Swapping side chains on a minibinder for a Chlamydiota protein

A phenylalanine on a target helix, flanked by two arginines, marked this site, with a leucine and an aspartate farther along the same face. The target was a peptide chain release factor domain-containing protein from Chlamydiota, possibly just one domain of it. All structures and binding effects described here were predicted by computation, and none was measured.

Target sequence: MGALPEKRREPQMEEFLNHFEELQNDMLNIEQILNEREKSGSSFDTIAKELESLKEDAEDRLLDMQQLFNQNPTLFPKHTEKLLFQCNSLLQNLHPDYLSQKRWSFQARLLSDFRKNLS

Starting binder sequence: MLELFREFIAALREAPPEEREAVVRQGRREARKEIRENPDIEDSVAELAERFFSLALDLLEDGDYPAALEAAEKMRDYLEAKEDNN

The 86-residue binder faced the target mainly with its third and fourth helices. Each mutant was built on and compared with the current lead, the best design up to that point.

1. L48R reduced predicted binding. Leu48, on the binder's third helix, had rested against the target's Arg109 and Leu110, and with arginine there, no reliable complex was modelled. Losing a nonpolar contact while bringing a positive charge near Arg109 was a plausible cause. The starting design remained the current lead.

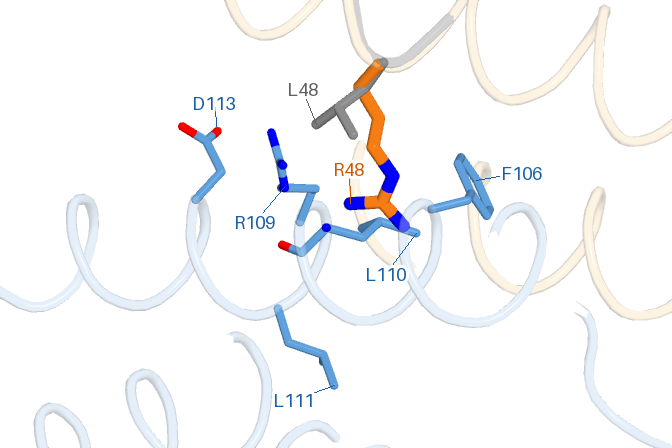
L48R overlaid on the earlier pose near target Phe106, Arg109, Leu110 and Asp113, with the old side chain gray, the new one orange and target residues blue. These views use one predicted model apiece and draw its polar contacts as dashes; the text follows the consensus of the predictions, so the two can differ.

2. P66E was far inferior by the score and was set aside. Pro66, on the binder's fourth helix, had made no lasting contact with the target, yet the mutant could not be placed with confidence. The contacts offered no explanation.

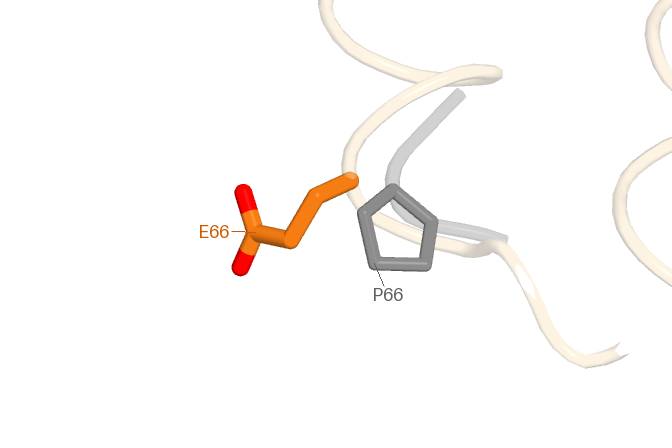
P66E, with no target residue close enough to be drawn.

3. With R51E and P66E together, predicted affinity increased. Binder Arg51, on the third helix, had hydrogen-bonded to target Ser105 but sat near the like charge of Arg109. Glu51 formed a salt bridge with that arginine, while Glu66 stayed clear of the target. Since P66E alone had fared badly, the gain pointed to R51E, probably through repulsion turning into attraction. Both swaps were carried into the current lead.

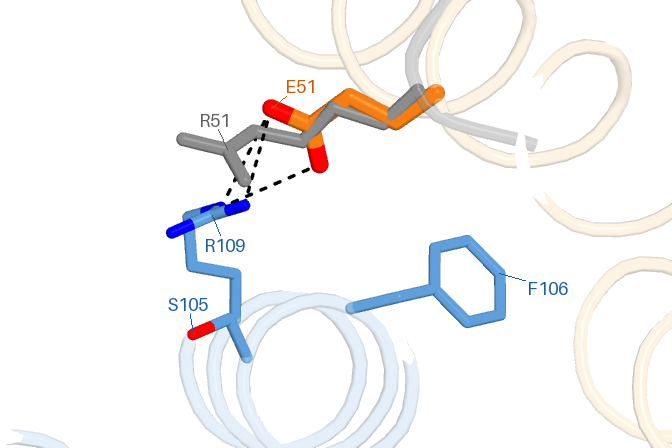
R51E with target Ser105, Phe106 and Arg109.

4. F52I was predicted to destabilize the complex severely. The binder's Phe52 had lain against the target's Phe106, and the isoleucine mutant had no dependable binding position. Although also hydrophobic, isoleucine is shorter and branches near the backbone, so it probably could not reproduce the contact between the rings.

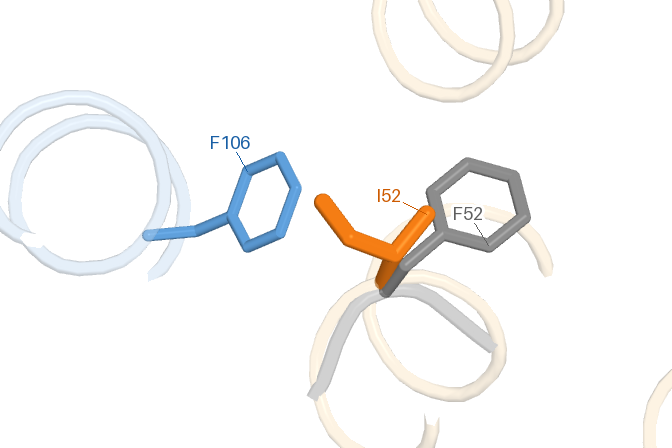
F52I overlaid on the earlier pose beside target Phe106.

5. Predicted binding fell sharply with M75E. Met75 had reached from the binder's fourth helix to target Phe106, and glutamate left the arrangement of the complex uncertain. A carboxylate is costly to remove from water without a polar partner, which may have made it a poor substitute in this nonpolar spot.

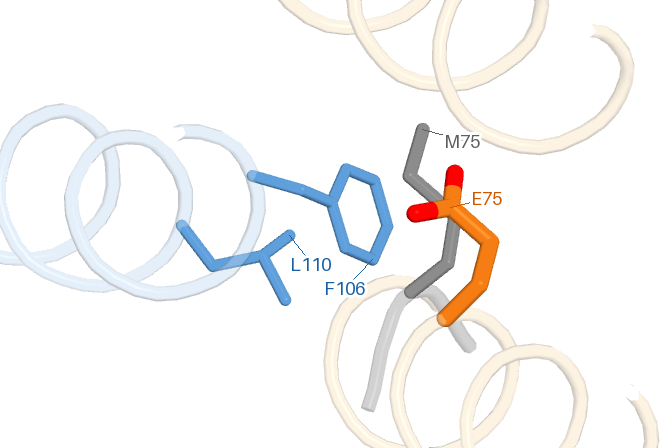
M75E with target Phe106 and Leu110.

6. L55F was computed to be highly unfavorable. Leu55, on the binder's third helix, had nestled among the target's Lys102, Arg103 and Phe106. Phenylalanine preserved the hydrophobic character but yielded no trustworthy model of the complex, suggesting that size and shape also mattered here.

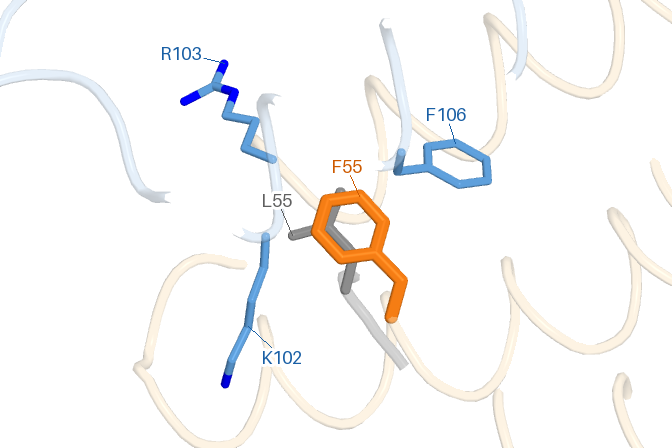
L55F with target Lys102, Arg103 and Phe106.

7. The pair S54M and E80A was inferior by the score. Binder Ser54 had hydrogen-bonded to target Lys102, and binder Glu80 had formed a salt bridge with target Lys82. Neither replacement kept a consistent contact. The binder's own Lys82 gained a salt bridge to target Asp113, apparently too little to compensate, and the cost could not be divided between the swaps.

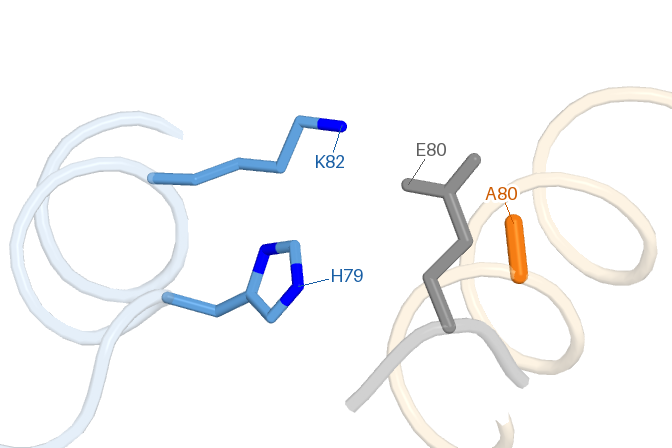
E80A with target His79 and Lys82.

8. L55W greatly reduced predicted binding. In place of the binder leucine's fit against target Lys102, Arg103 and Phe106, tryptophan gave no convincing bound arrangement. Together with L55F, this suggested that the space suited a compact aliphatic side chain and had little room for an aromatic ring.

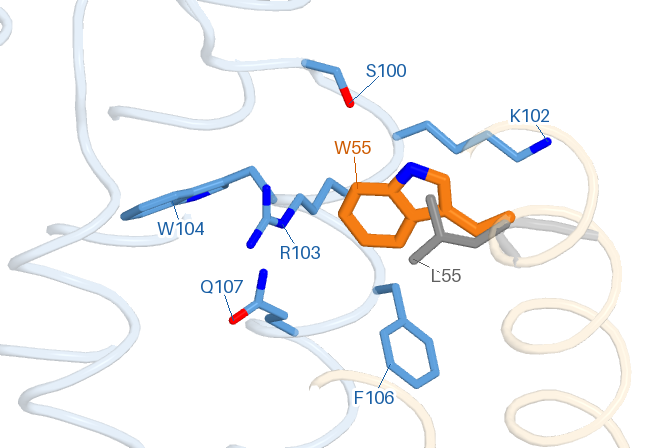
L55W overlaid on the earlier pose among target Lys102, Arg103, Trp104, Phe106 and Gln107.

9. Predicted affinity decreased steeply with K82I. The binder's Lys82, late in the fourth helix, had both touched and hydrogen-bonded to target Asn117. Isoleucine still touched it but could donate no side-chain hydrogen bond, and binder contacts with target Gln86 and Ser89 also lapsed. This position seemed to need a polar tip.

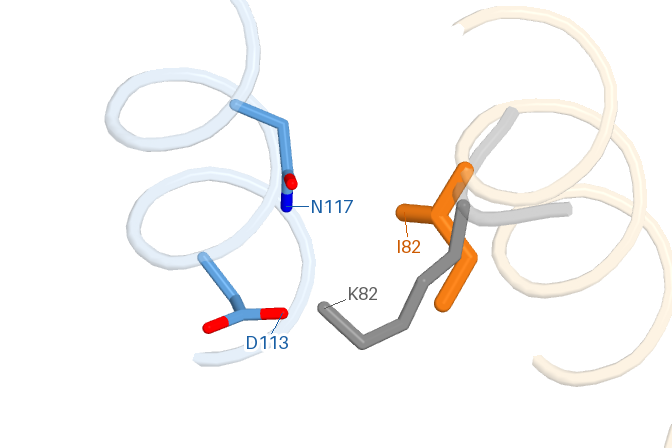
K82I with target Asp113 and Asn117.

10. A71D was predicted to stabilize the complex strongly. Ala71, on the binder's fourth helix, had only grazed target Phe106. Aspartate sat against that ring, formed a salt bridge with target Arg103 and hydrogen-bonded to target Gln107, so its charge had polar partners that probably offset the loss of water. Binder Leu59 and Ala67 also met Arg103, and Ser44 bonded to target Lys116, although hydrogen bonds to target Gln86, Ser89 and Lys102 disappeared. This mutant became the current lead.

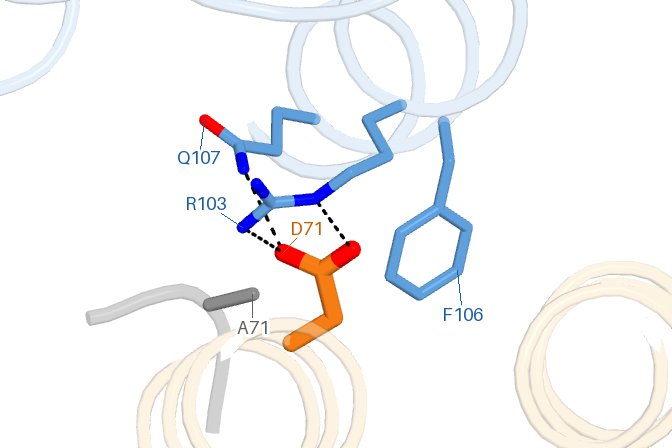
A71D with target Arg103, Phe106 and Gln107.

11. E51S proved far inferior by the score. In the current lead, Glu51 had leaned on target Phe106 and paired with the charge of Arg109. Serine hydrogen-bonded to Arg109 but lost both the salt bridge and the ring contact. Taken with the original arginine, this suggested that the position needed negative charge as well as reach.

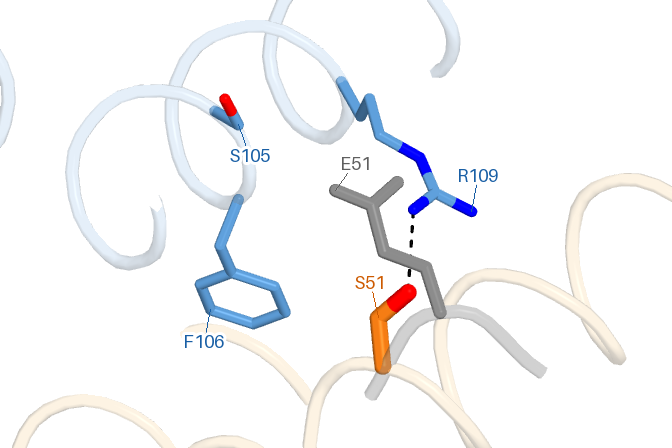
E51S with target Ser105, Phe106 and Arg109.

12. Combining S44K with L48Y was computed to be unfavorable. Binder Ser44 had hydrogen-bonded to target Asp113 and Lys116, whereas lysine merely brushed Lys116. Tyr48 kept the leucine's contacts with target Arg109, Leu110 and Asp113 but lost Phe106. Salt bridges to target Lys102 and Asp113 also vanished, and this mutant alone could not show which swap was responsible.

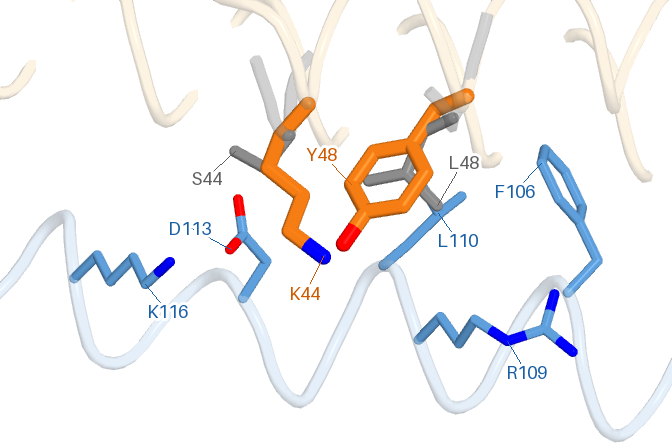
S44K and L48Y with target Phe106, Arg109, Leu110, Asp113 and Lys116.

13. Y78A with N85Y reduced predicted binding by a wide margin. Binder Tyr78 had covered target Leu110 and Asp113 and hydrogen-bonded to the latter, while alanine scarcely reached Leu110. Tyr85 kept the asparagine's contact with target Asn117, added Pro77 and Leu118, and moved its hydrogen bond from the backbone of target Lys78 to that of Leu118. New contacts at the rim may have failed to replace a more central tyrosine, but neither swap was tested separately.

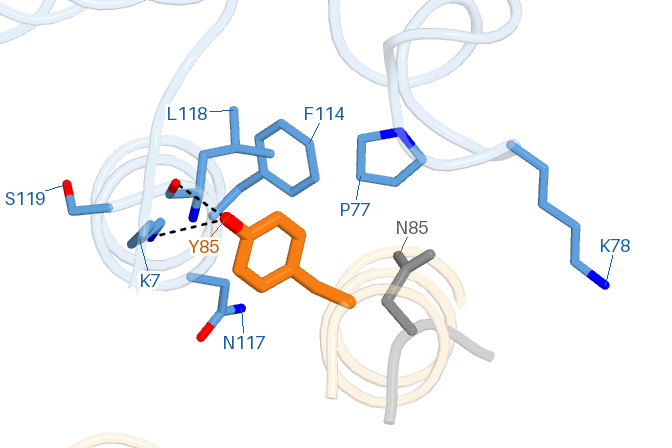
N85Y with target Pro77, Lys78, Phe114, Asn117 and Leu118.

14. Predicted affinity decreased with E70A. Glu70, next to Asp71 on the binder's fourth helix, had formed a salt bridge with target Arg103, which alanine hardly touched. Binder Ala67 also lost contact with that arginine, and binder Lys82 lost its bridge to target Asp113. Although some hydrogen bonds returned elsewhere, Arg103 appeared better served by having both acidic neighbors.

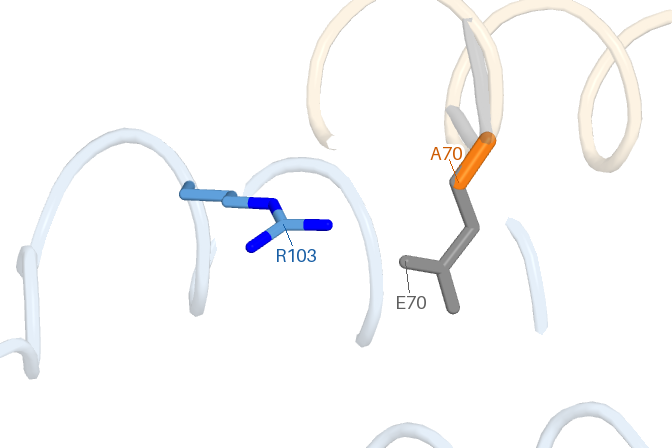
E70A beside target Arg103, with the old binder overlaid on the new pose.

15. On its own, L48Y was predicted to destabilize the complex greatly. Unlike Leu48, the tyrosine hydrogen-bonded to target Asp113, but it missed Phe106. Binder Ser44 lost its bonds to target Asp113 and Lys116, and binder Asp71 came away from Phe106, so the larger ring may have disturbed the surrounding fit. L48Y was thus sufficient for a loss without S44K, and leucine outperformed both tyrosine and arginine here.

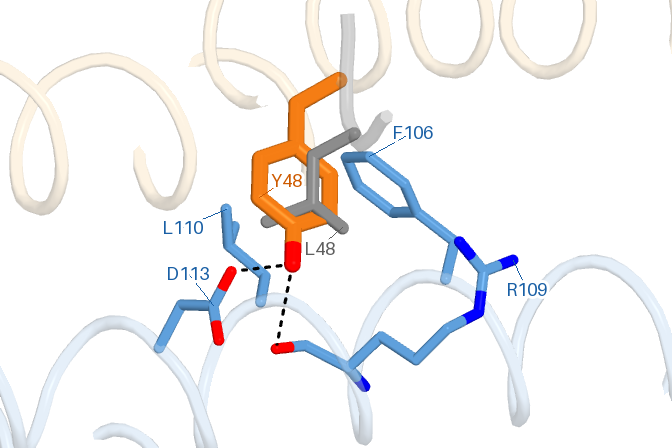
L48Y with target Phe106, Arg109, Leu110 and Asp113.

16. K74L and A81V together were computed to be very unfavorable. Binder Lys74 had rested on target Gln107, and leucine also reached Leu83, Gln86 and Leu110. Val81 added target Pro77 to the alanine's contacts with His79 and Phe114. However, binder Asp84 and Asn85 lost their hydrogen bonds to target His79 and the Lys78 backbone, and binder Arg76 approached the like charge of target Lys82. The extra packing may have shifted the fourth helix, though neither swap could be singled out.

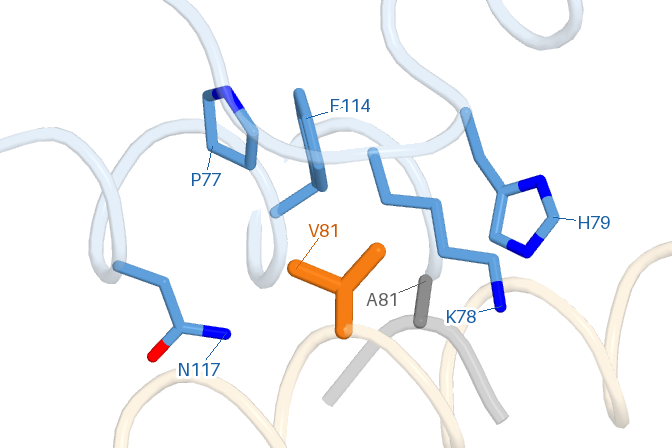
A81V with target Pro77, Lys78, His79, Phe114 and Asn117.

17. With A67P, predicted binding was much reduced. Binder Ala67 had sat against target Arg103, and proline made only a glancing contact. Binder Leu59 also left that arginine, and hydrogen bonds to target Lys116 and the Lys78 backbone were lost. Proline restricts the backbone and lacks an amide hydrogen, so it may have distorted this early part of the fourth helix.

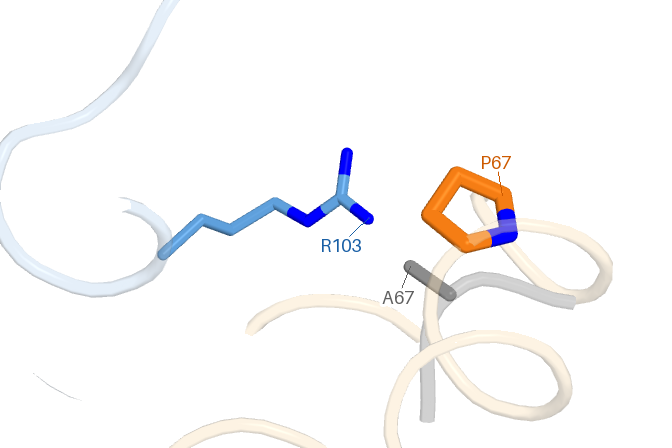
A67P beside target Arg103.

The best design overall was mutant 10, carrying R51E, P66E and A71D. It was far superior to the starting design by the score, and its interface was predicted with confidence.

Final binder sequence: MLELFREFIAALREAPPEEREAVVRQGRREARKEIRENPDIEDSVAELAEEFFSLALDLLEDGDYEAALEDAEKMRDYLEAKEDNN

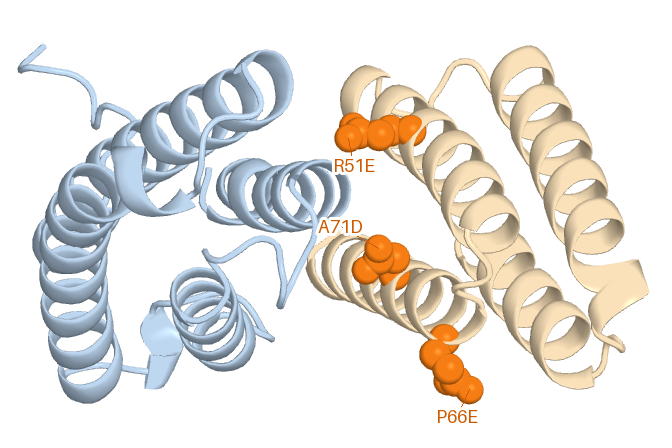
The whole final complex, with the target pale blue, the binder pale orange and the side chains that differ from the start as orange spheres.

For this target, the predictions favored a closely fitted hydrophobic center with charged partners around it. Binder Leu48, Phe52, Leu55 and Met75 surrounded target Phe106, and every replacement tried for them was computed to be unfavorable. The flanking target arginines were best met by acids: Glu51 for Arg109, and Glu70 and Asp71 for Arg103, with Asp71 also bonding to Gln107. Toward the other end, the models favored a long, positively charged side chain at binder position 82, near target Asp113 and Asn117. Binder Ser44, Tyr78, Ala81 and Asn85 also contributed contacts, but were changed only in pairs, so their individual requirements stayed less certain. Glu66 was carried along with no demonstrated benefit.

The predictions argued against charge at binder positions 48 and 75, aromatic bulk at 48 and 55, a shorter branched side chain at 52, proline at 67, and removal of the acids facing the arginines. Additional contacts were not enough in themselves: the favored designs matched the target's charges while preserving the packing around Phe106.